Designing a minibinder against YafP

The starting design is a 65-residue helical minibinder with no reliable placement on its target, the putative bacterial N-acetyltransferase YafP. All structures and effects on binding here are computed, not measured.

Target: MKKMKMEYKKAMANDTGRIVSLVHHTIMTVYPQYYPEKVVDFFCGLHCEKNIRRDVEKGNVGIVYSGERLAGTGSFDRNHITRVYVAPEFQRQGYGSFIMEQLEERIGQYHDEIILDTSLPASTMYERRGYKTLRHERIDVGGGVMLVYEVMKKECKER

Starting design: MLTKEEILKKIDEMDLEQLKKLFEYFDKKYGLGMKPSPKSENMLRDILKRLVEKYLSEGEEIDFD

Computed backbone of the complex, before any changes:
């Protein structure tokens, strides 16, 4: 089967609603197998419409379509990758890798290294892309519930 | 005292029940904010290896009993 050509587009203000829906749908579909409801709600709150709208307005958000369907999104802030989400039905088809390539290319024009925070379930995927764990961290998500995550780094190509 | 490498090898030899018990041990001790029973044995093994590396680097001892 031929693979459709992927197109990475800069998100515009009127894309915000679709991006929020994709991110929340992905979190609500995938995360409950690893996390209790309080943590799932925390992640949805972290990626609320206000925050995503702000990032879109800064020009730091990209989107990927599969035909007419929004398949994924990525975002960055300086040298930090801040969101990478692929809708469940499009996962394991290369969209995540494509989004990562696009983010790394854009960050690498101005920075020597790329940093991201990742959940433990996703850490191995980033490791396979050449990211190395700098440290484990934790964050209080409310009610004394702590979430453990990893901060990872990848060196960019020489400039 | 087991080395990090010996502990990681031991995790590779654990069956699913043993992996779940180790995960529950980490969750009780450190408050991971995670469910004790991921769907995939391989993913649970990966998570546990990462937790072992974190806590050994902080000087913790890990009890396999």
């Amino acid at each position: 089967m031929k693979k459709m050509k992927m197109e990475y587009k800069k998100a515009m203000a009127n894309d915000t609603g679709r991006i929020v829906s994709l991110v929340h749908h992905t979190i609500m579909t995938v995360y409950p197998q690893y996390y209790p409801e309080k943590v799932v709600d925390f992640f949805c709150g972290l990626h609320c419409e206000k925050n995503i709208r702000r990032d879109v307005e800064k020009g730091n958000v990209g989107i990927v379509y599969s035909g007419e369907r929004l398949a994924g999104t990525g975002s960055f802030d300086r040298n930090h990758i801040t969101r990478v989400y692929v809708a469940p039905e499009f996962q394991r088809q290369g969209y995540g890798s494509f989004i990562m390539e696009q983010l790394e290319e854009r960050i690498g024009q101005y920075h020597d290294e790329i940093i991201l925070d990742t959940s433990l379930p996703a850490s191995t995927m980033y490791e396979r892309r050449g990211y190395k764990t700098l440290r484990h961290e934790r964050i209080d998500v409310g009610g004394g519930v702590m979430l453990v995550y990893e901060v990872m780094k990848k060196e960019c190509k020489e400039r | 005292m087991l080395t990090k490498e010996e502990i990681l090898k031991k995790i590779d030899e654990m069956d699913l029940e043993q992996l779940k018990k180790l995960f529950e041990y980490f969750d009780k001790k450190y408050g991971l904010g995670m469910k004790p029973s991921p769907k995939s044995e391989n993913m649970l093994r990966d998570i546990l290896k990462r937790l072992v590396e974190k806590y050994l680097s902080e000087g913790e001892e890990i009890d396999f009993d």

Swaps are always in the binder. Each design is built from and compared with the incumbent, the best so far.

Q: Is predicted binding tighter, looser or the same with glutamate in place of Gln18, phenylalanine in place of Tyr30 and glycine in place of Pro38? The first two lie in helix 2, the third in the following loop.

A: Looser, so the start remains the incumbent. Neither design docks convincingly, leaving no contacts to explain the difference.

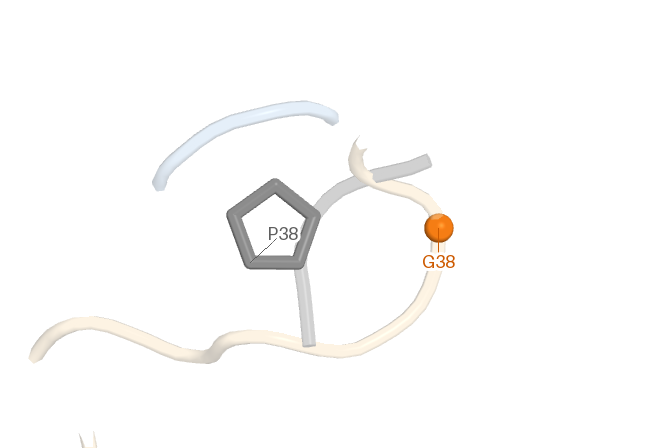
Glycine in place of Pro38, old binder overlaid on the new pose, with old side chains gray, new ones orange and target residues blue (none near enough here). Throughout, dashed lines are the polar contacts of just the one model drawn; the text follows the consensus of the predictions, so the two can differ.

Q: Is predicted binding worse with methionine in place of loop residue Leu32 and glutamates in place of helix 3's Leu51 and Lys54?

A: No, it is comparable, and the incumbent stays. Placement remains uncertain, so this says little about these positions.

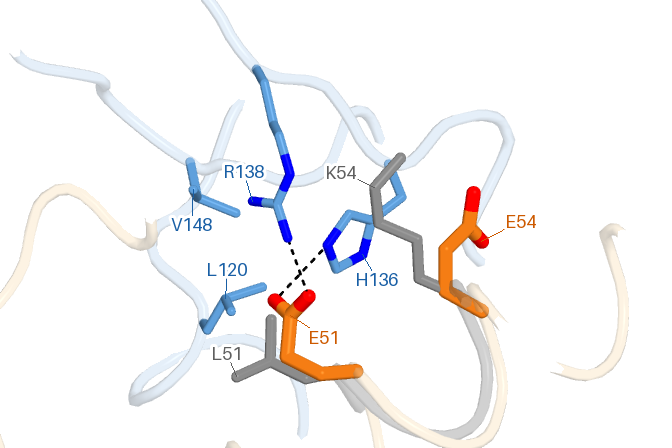
Glutamates in place of Leu51 and Lys54, with target Leu120, His136, Arg138 and Val148.

Q: For tighter binding, is it worth making a design with glutamate in place of Leu32 and tyrosines in place of loop residue Lys35 and helix 3's Asp46?

A: No, it is predicted to bind worse. Without a dependable pose, the cause is unclear.

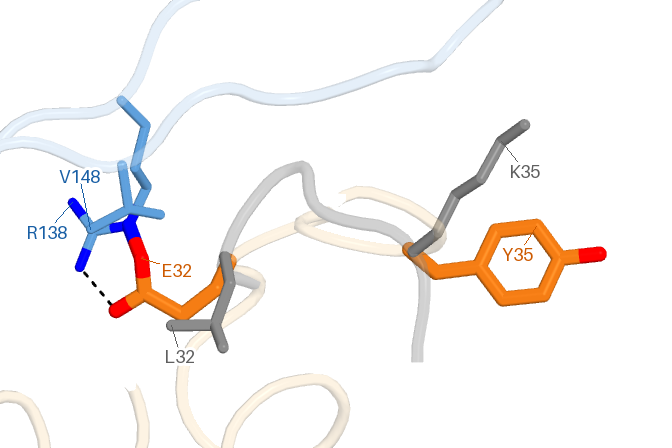
Tyrosine in place of Lys35 and glutamate in place of Leu32, old binder overlaid on the new pose, with target Arg138 and Val148.

Q: What is the verdict on three loop swaps: leucine in place of Met34, asparagine in place of Ser37 and tyrosine in place of Lys39?

A: Tighter, by prediction, and all three carry forward. The binder now has a defined seat: Leu34 rests against target Tyr35 and Pro121, and Tyr39 against target Tyr34 and Pro121, while Asn37 makes no lasting contact. The leucine and tyrosine plausibly suit this patch of rings, though no swap is tested alone.

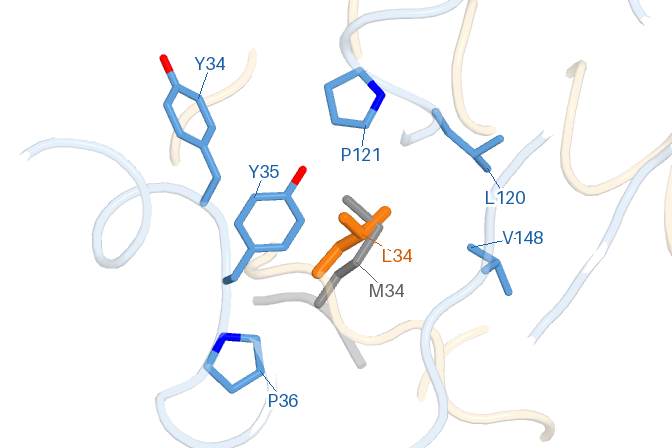
Leucine in place of Met34, with target Tyr34, Tyr35, Leu120 and Pro121.

Q: Does binding worsen with histidine in place of Phe23, glycine in place of Pro38 and phenylalanine in place of Tyr39? Phe23, in helix 2, has no stable target contact; Pro38 touches target Gln33 and Tyr34, and Tyr39 touches target Tyr34 and Pro121.

A: Yes, the prediction is worse. Gly38's backbone hydrogen-bonds to target Gln33 and Phe39 keeps the tyrosine's partners, but binder Arg50 loses target Leu120 and Thr124. His23, also off the interface, may unsettle the binder's own packing.

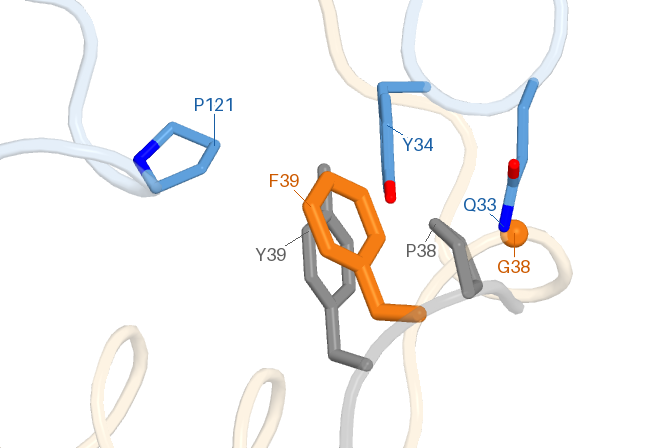
Phenylalanine in place of Tyr39 and glycine in place of Pro38, with target Gln33, Tyr34 and Pro121.

Q: Is a design worth synthesizing with methionine in place of Gly33, tyrosine in place of Lys35 and aspartate in place of Asn42? Gly33 bonds backbone to backbone with target Met146. Lys35 hydrogen-bonds to target Pro32 and Tyr34 and lies along target Tyr35 and Pro36. Asn42, in helix 3, lacks a regular target partner.

A: No, predicted binding is far worse. The pose becomes unreliable, perhaps because bulkier side chains disrupt the loop's close backbone fit.

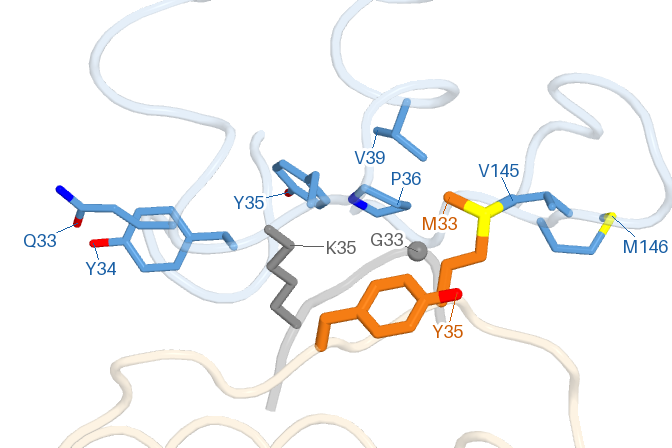
Tyrosine in place of Lys35 and methionine in place of Gly33, with target Tyr34, Tyr35, Pro36 and Met146.

Q: Tighter, looser or the same with glycine in place of Pro38, phenylalanine in place of Tyr39 and asparagine in place of Asp65? The loop pair covers target Gln33, Tyr34 and Pro121; terminal Asp65 is off the interface.

A: Predicted tighter, making this the incumbent. Gly38's backbone bonds to target Gln33, Phe39 meets target Tyr34 and Pro121, and Asn65 stays unengaged. The same loop swaps lost alongside His23, suggesting that histidine hurts, Asn65 helps, or both.

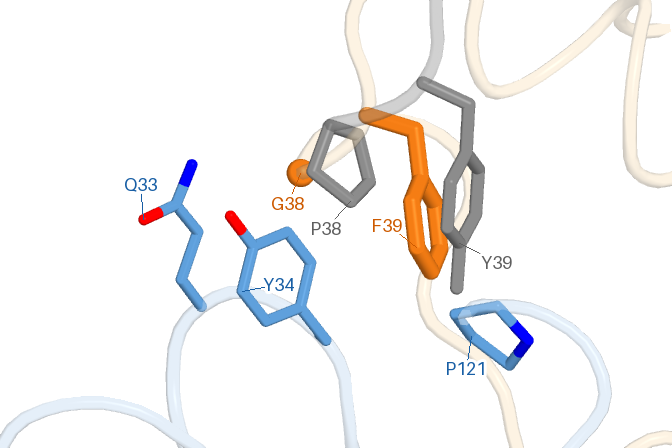
Phenylalanine in place of Tyr39 and glycine in place of Pro38, beside target Gln33, Tyr34 and Pro121.

Q: Is binding worse with phenylalanine in place of Tyr30 and methionines in place of Leu32 and Phe39? Tyr30's backbone bonds to target Arg138, Leu32 pairs backbones with and leans on target Val148, and Phe39 spans target Tyr34 and Pro121.

A: Yes, far worse as modelled. Phe30 adds packing against target Arg138, but Met32 keeps only its backbone bond and Met39 loses target Pro121. Flexible methionines probably fill these spots less well than a branched chain and a ring.

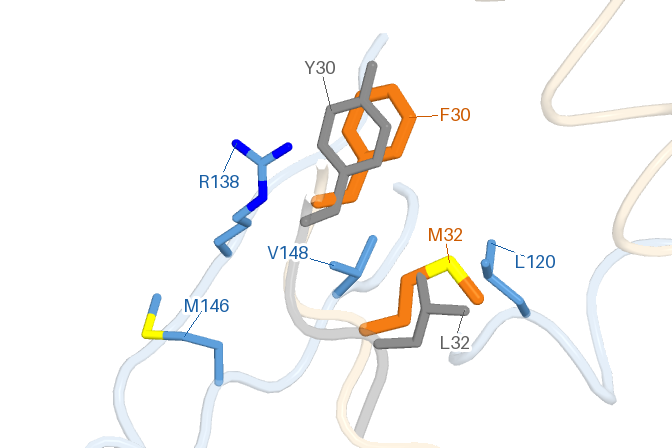
Methionine in place of Leu32 and phenylalanine in place of Tyr30, with target Arg138, Met146 and Val148.

Q: Is it worth making a design with isoleucine in place of Lys20, methionine in place of Leu34 and proline in place of Gly38? Helix 2's Lys20 is outside the interface, Leu34 touches target Tyr35 and Pro121, and Gly38 bonds to target Gln33.

A: No, it is expected to bind far worse, and it has no settled pose. Since an earlier incumbent docks with Pro38, losing Leu34 is the likelier cause.

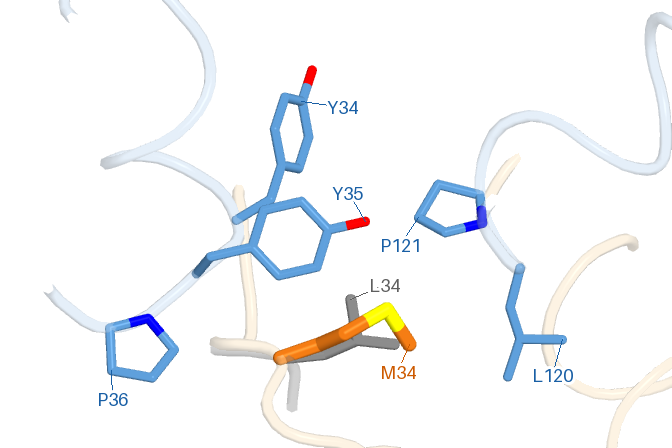
Methionine in place of Leu34, with target Tyr35, Leu120 and Pro121.

Q: What is the verdict on proline in place of Gly38, glutamate in place of Phe39 and valine in place of Leu48? The first two engage target Gln33, Tyr34 and Pro121; helix 3's Leu48 makes no consistent target contact.

A: Far looser, by prediction. Docking becomes uncertain, plausibly because a charged carboxylate suits the target's tyrosine and proline rings poorly.

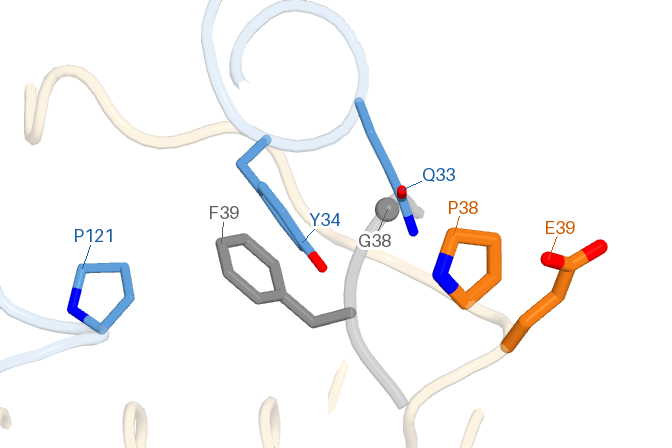
Glutamate in place of Phe39 and proline in place of Gly38, overlaid on the incumbent's pose, with target Gln33, Tyr34 and Pro121.

Q: Does binding suffer with leucine in place of Ile7, isoleucine in place of Leu16 and leucine in place of Lys20? These sit in helices 1 and 2, without lasting target contacts.

A: No, predicted binding improves, and all three are kept. They remain off the interface, yet helix 3's contacts change: Tyr55 gains target Leu120 and Glu150, while Asp46, Ile47 and Lys54 lose target Thr124, Leu120 and His136, respectively. Repacking within the binder may be responsible.

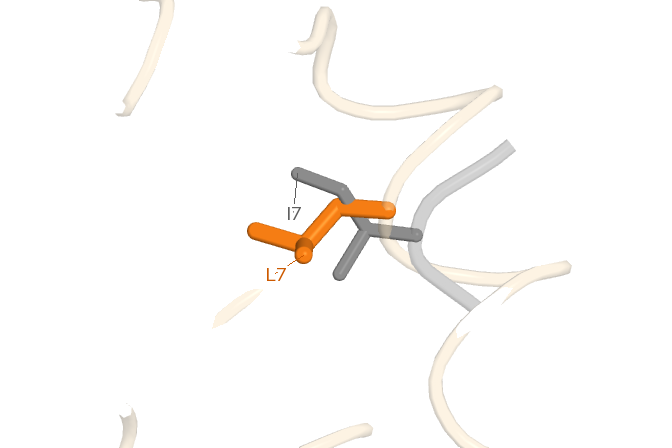
Leucine in place of Ile7, with no target residue near enough to draw.

Q: Does a design merit synthesis with phenylalanine in place of Tyr30, aspartate in place of Asn42 and isoleucine in place of Phe64, near the chain's end? Only Tyr30 engages the target, through packing and a backbone bond to its Arg138.

A: Likely yes: predicted binding is tighter, and this becomes the incumbent. Phe30 keeps the bond but now rests on target His136, and binder Gly31 gains a backbone bond with target Val148. Dropping the hydroxyl may let the loop settle, though the other two swaps could contribute indirectly.

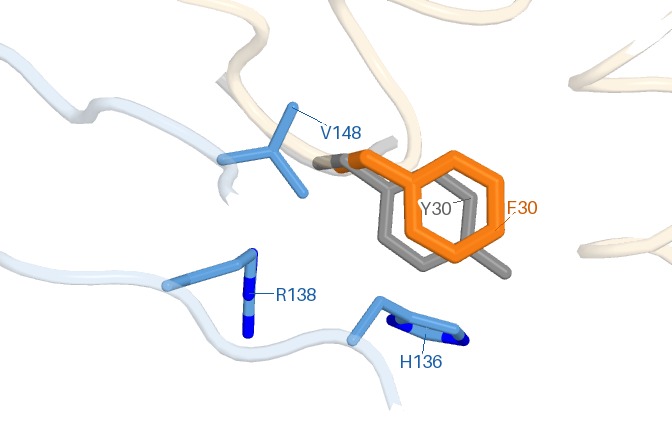
Phenylalanine in place of Tyr30, with target His136, Arg138 and Val148.

Q: Tighter, looser or unchanged with tyrosine in place of Phe30, proline in place of Gly38 and lysine in place of Phe39? On the target, Phe30 meets His136 and Arg138, Gly38 meets Gln33, and Phe39 meets Tyr34 and Pro121.

A: Far looser as computed, with no trustworthy pose. Tyr30 and Pro38 both occur in docked designs, so suspicion falls on Lys39, again a charge replacing a ring.

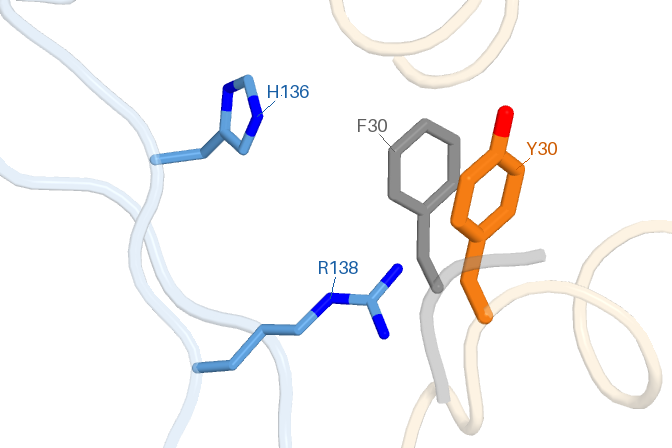
Tyrosine in place of Phe30, with target His136 and Arg138.

Q: Is binding worse with methionines in place of Phe30 and Lys35 and glutamate in place of Tyr55? Phe30 rests on target His136, Lys35 bonds to target Pro32's backbone, and Tyr55 contacts target Leu120, His136, Val148 and Glu150, hydrogen-bonding to the last.

A: Yes, the prediction is far worse. Met30 shifts onto target Arg138 and Val148, Met35 keeps its packing but loses the bond to target Pro32, and Glu55 reaches only target His136. Binder Lys54 also loses its salt bridge to target Glu127. Trading a broad ring for an acid near target Glu150 may be especially costly.

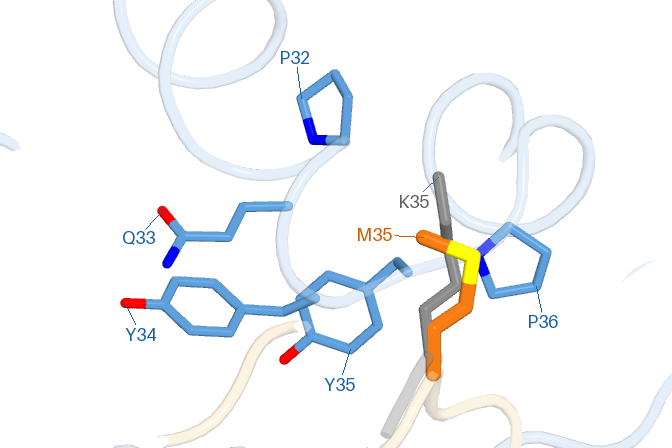
Methionine in place of Lys35, with target Pro32, Tyr34, Tyr35 and Pro36.

Q: Is it worth synthesizing a design with tyrosine in place of Leu34, alanine in place of Met43 and phenylalanine in place of Ile47? Leu34 nestles among target Tyr35, Leu120 and Pro121; helix 3's Met43 and Ile47 touch target Tyr34 and Leu120, respectively.

A: No, expected binding is far worse. The new tyrosine hydrogen-bonds to the target backbone at Leu120 and Val148, and Phe47 adds target Pro121. However, Ala43 loses contact, Phe30 leaves target His136, and Gly31 and Tyr55 lose hydrogen bonds to the target. The larger rings may gain contacts by displacing their neighbours.

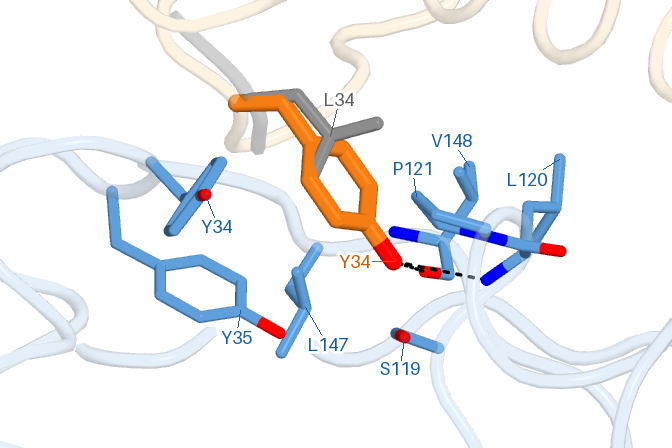
Tyrosine in place of Leu34, with target Tyr35, Leu120, Pro121 and Val148.

Q: What is the verdict on glutamine in place of Leu34 and tyrosines in place of Phe39 and Arg50? The first two flank target Pro121. Arg50, in helix 3, forms salt bridges with target Glu127 and Glu150 and hydrogen-bonds to target Thr133.

A: Predicted far looser, and the binder loses its defined seat. An earlier incumbent tolerates Tyr39, so polar Gln34 in a greasy site and the missing positive charge are likelier causes.

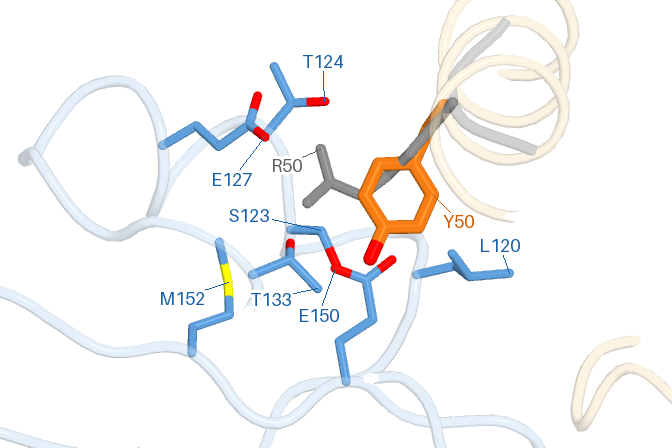
Tyrosine in place of Arg50, overlaid on the incumbent's pose, with target Ser123, Glu127, Thr133 and Glu150.

The best design overall is the one that introduces Phe30, Asp42 and Ile64, retaining Leu7, Ile16, Leu20, Leu34, Asn37, Gly38, Phe39 and Asn65. Its interface is confidently modelled, and its predicted binding is far better than the start's.

Final design: MLTKEELLKKIDEMDIEQLLKLFEYFDKKFGLGLKPNGFSEDMLRDILKRLVEKYLSEGEEIDIN

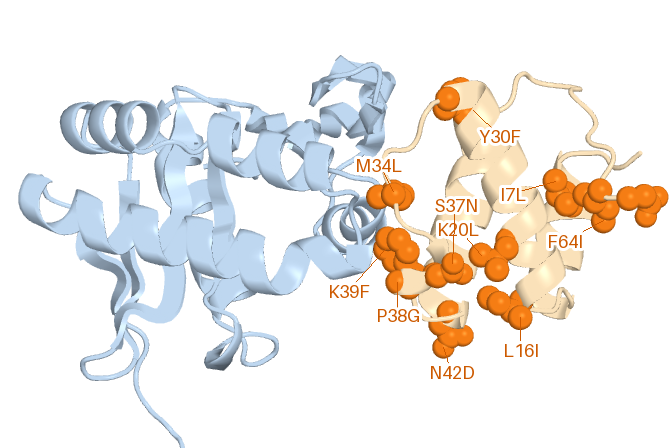
The final complex, target pale blue and binder pale orange, with side chains that differ from the start as orange spheres.

The predictions favor a binder loop whose Gly31, Leu32 and Gly33 pair with the target backbone at Val148 and Met146. They favor leucine at binder position 34 and an aromatic ring at 39 against target Tyr34, Tyr35 and Pro121, with binder Lys35 and Gly38 adding hydrogen bonds and Phe30 covering target His136. From helix 3, hydrophobic Ile47, Leu51 and Tyr55 surround target Leu120, while positive Arg50 and Lys54 meet the acidic patch of target Glu127 and Glu150.

Because swaps come in groups, individual preferences are inferences. In the binder, the predictions argue against charge or methionine at 39, methionine, glutamine or tyrosine at 34, added bulk at 33 and 35, and giving up Arg50 or Tyr55.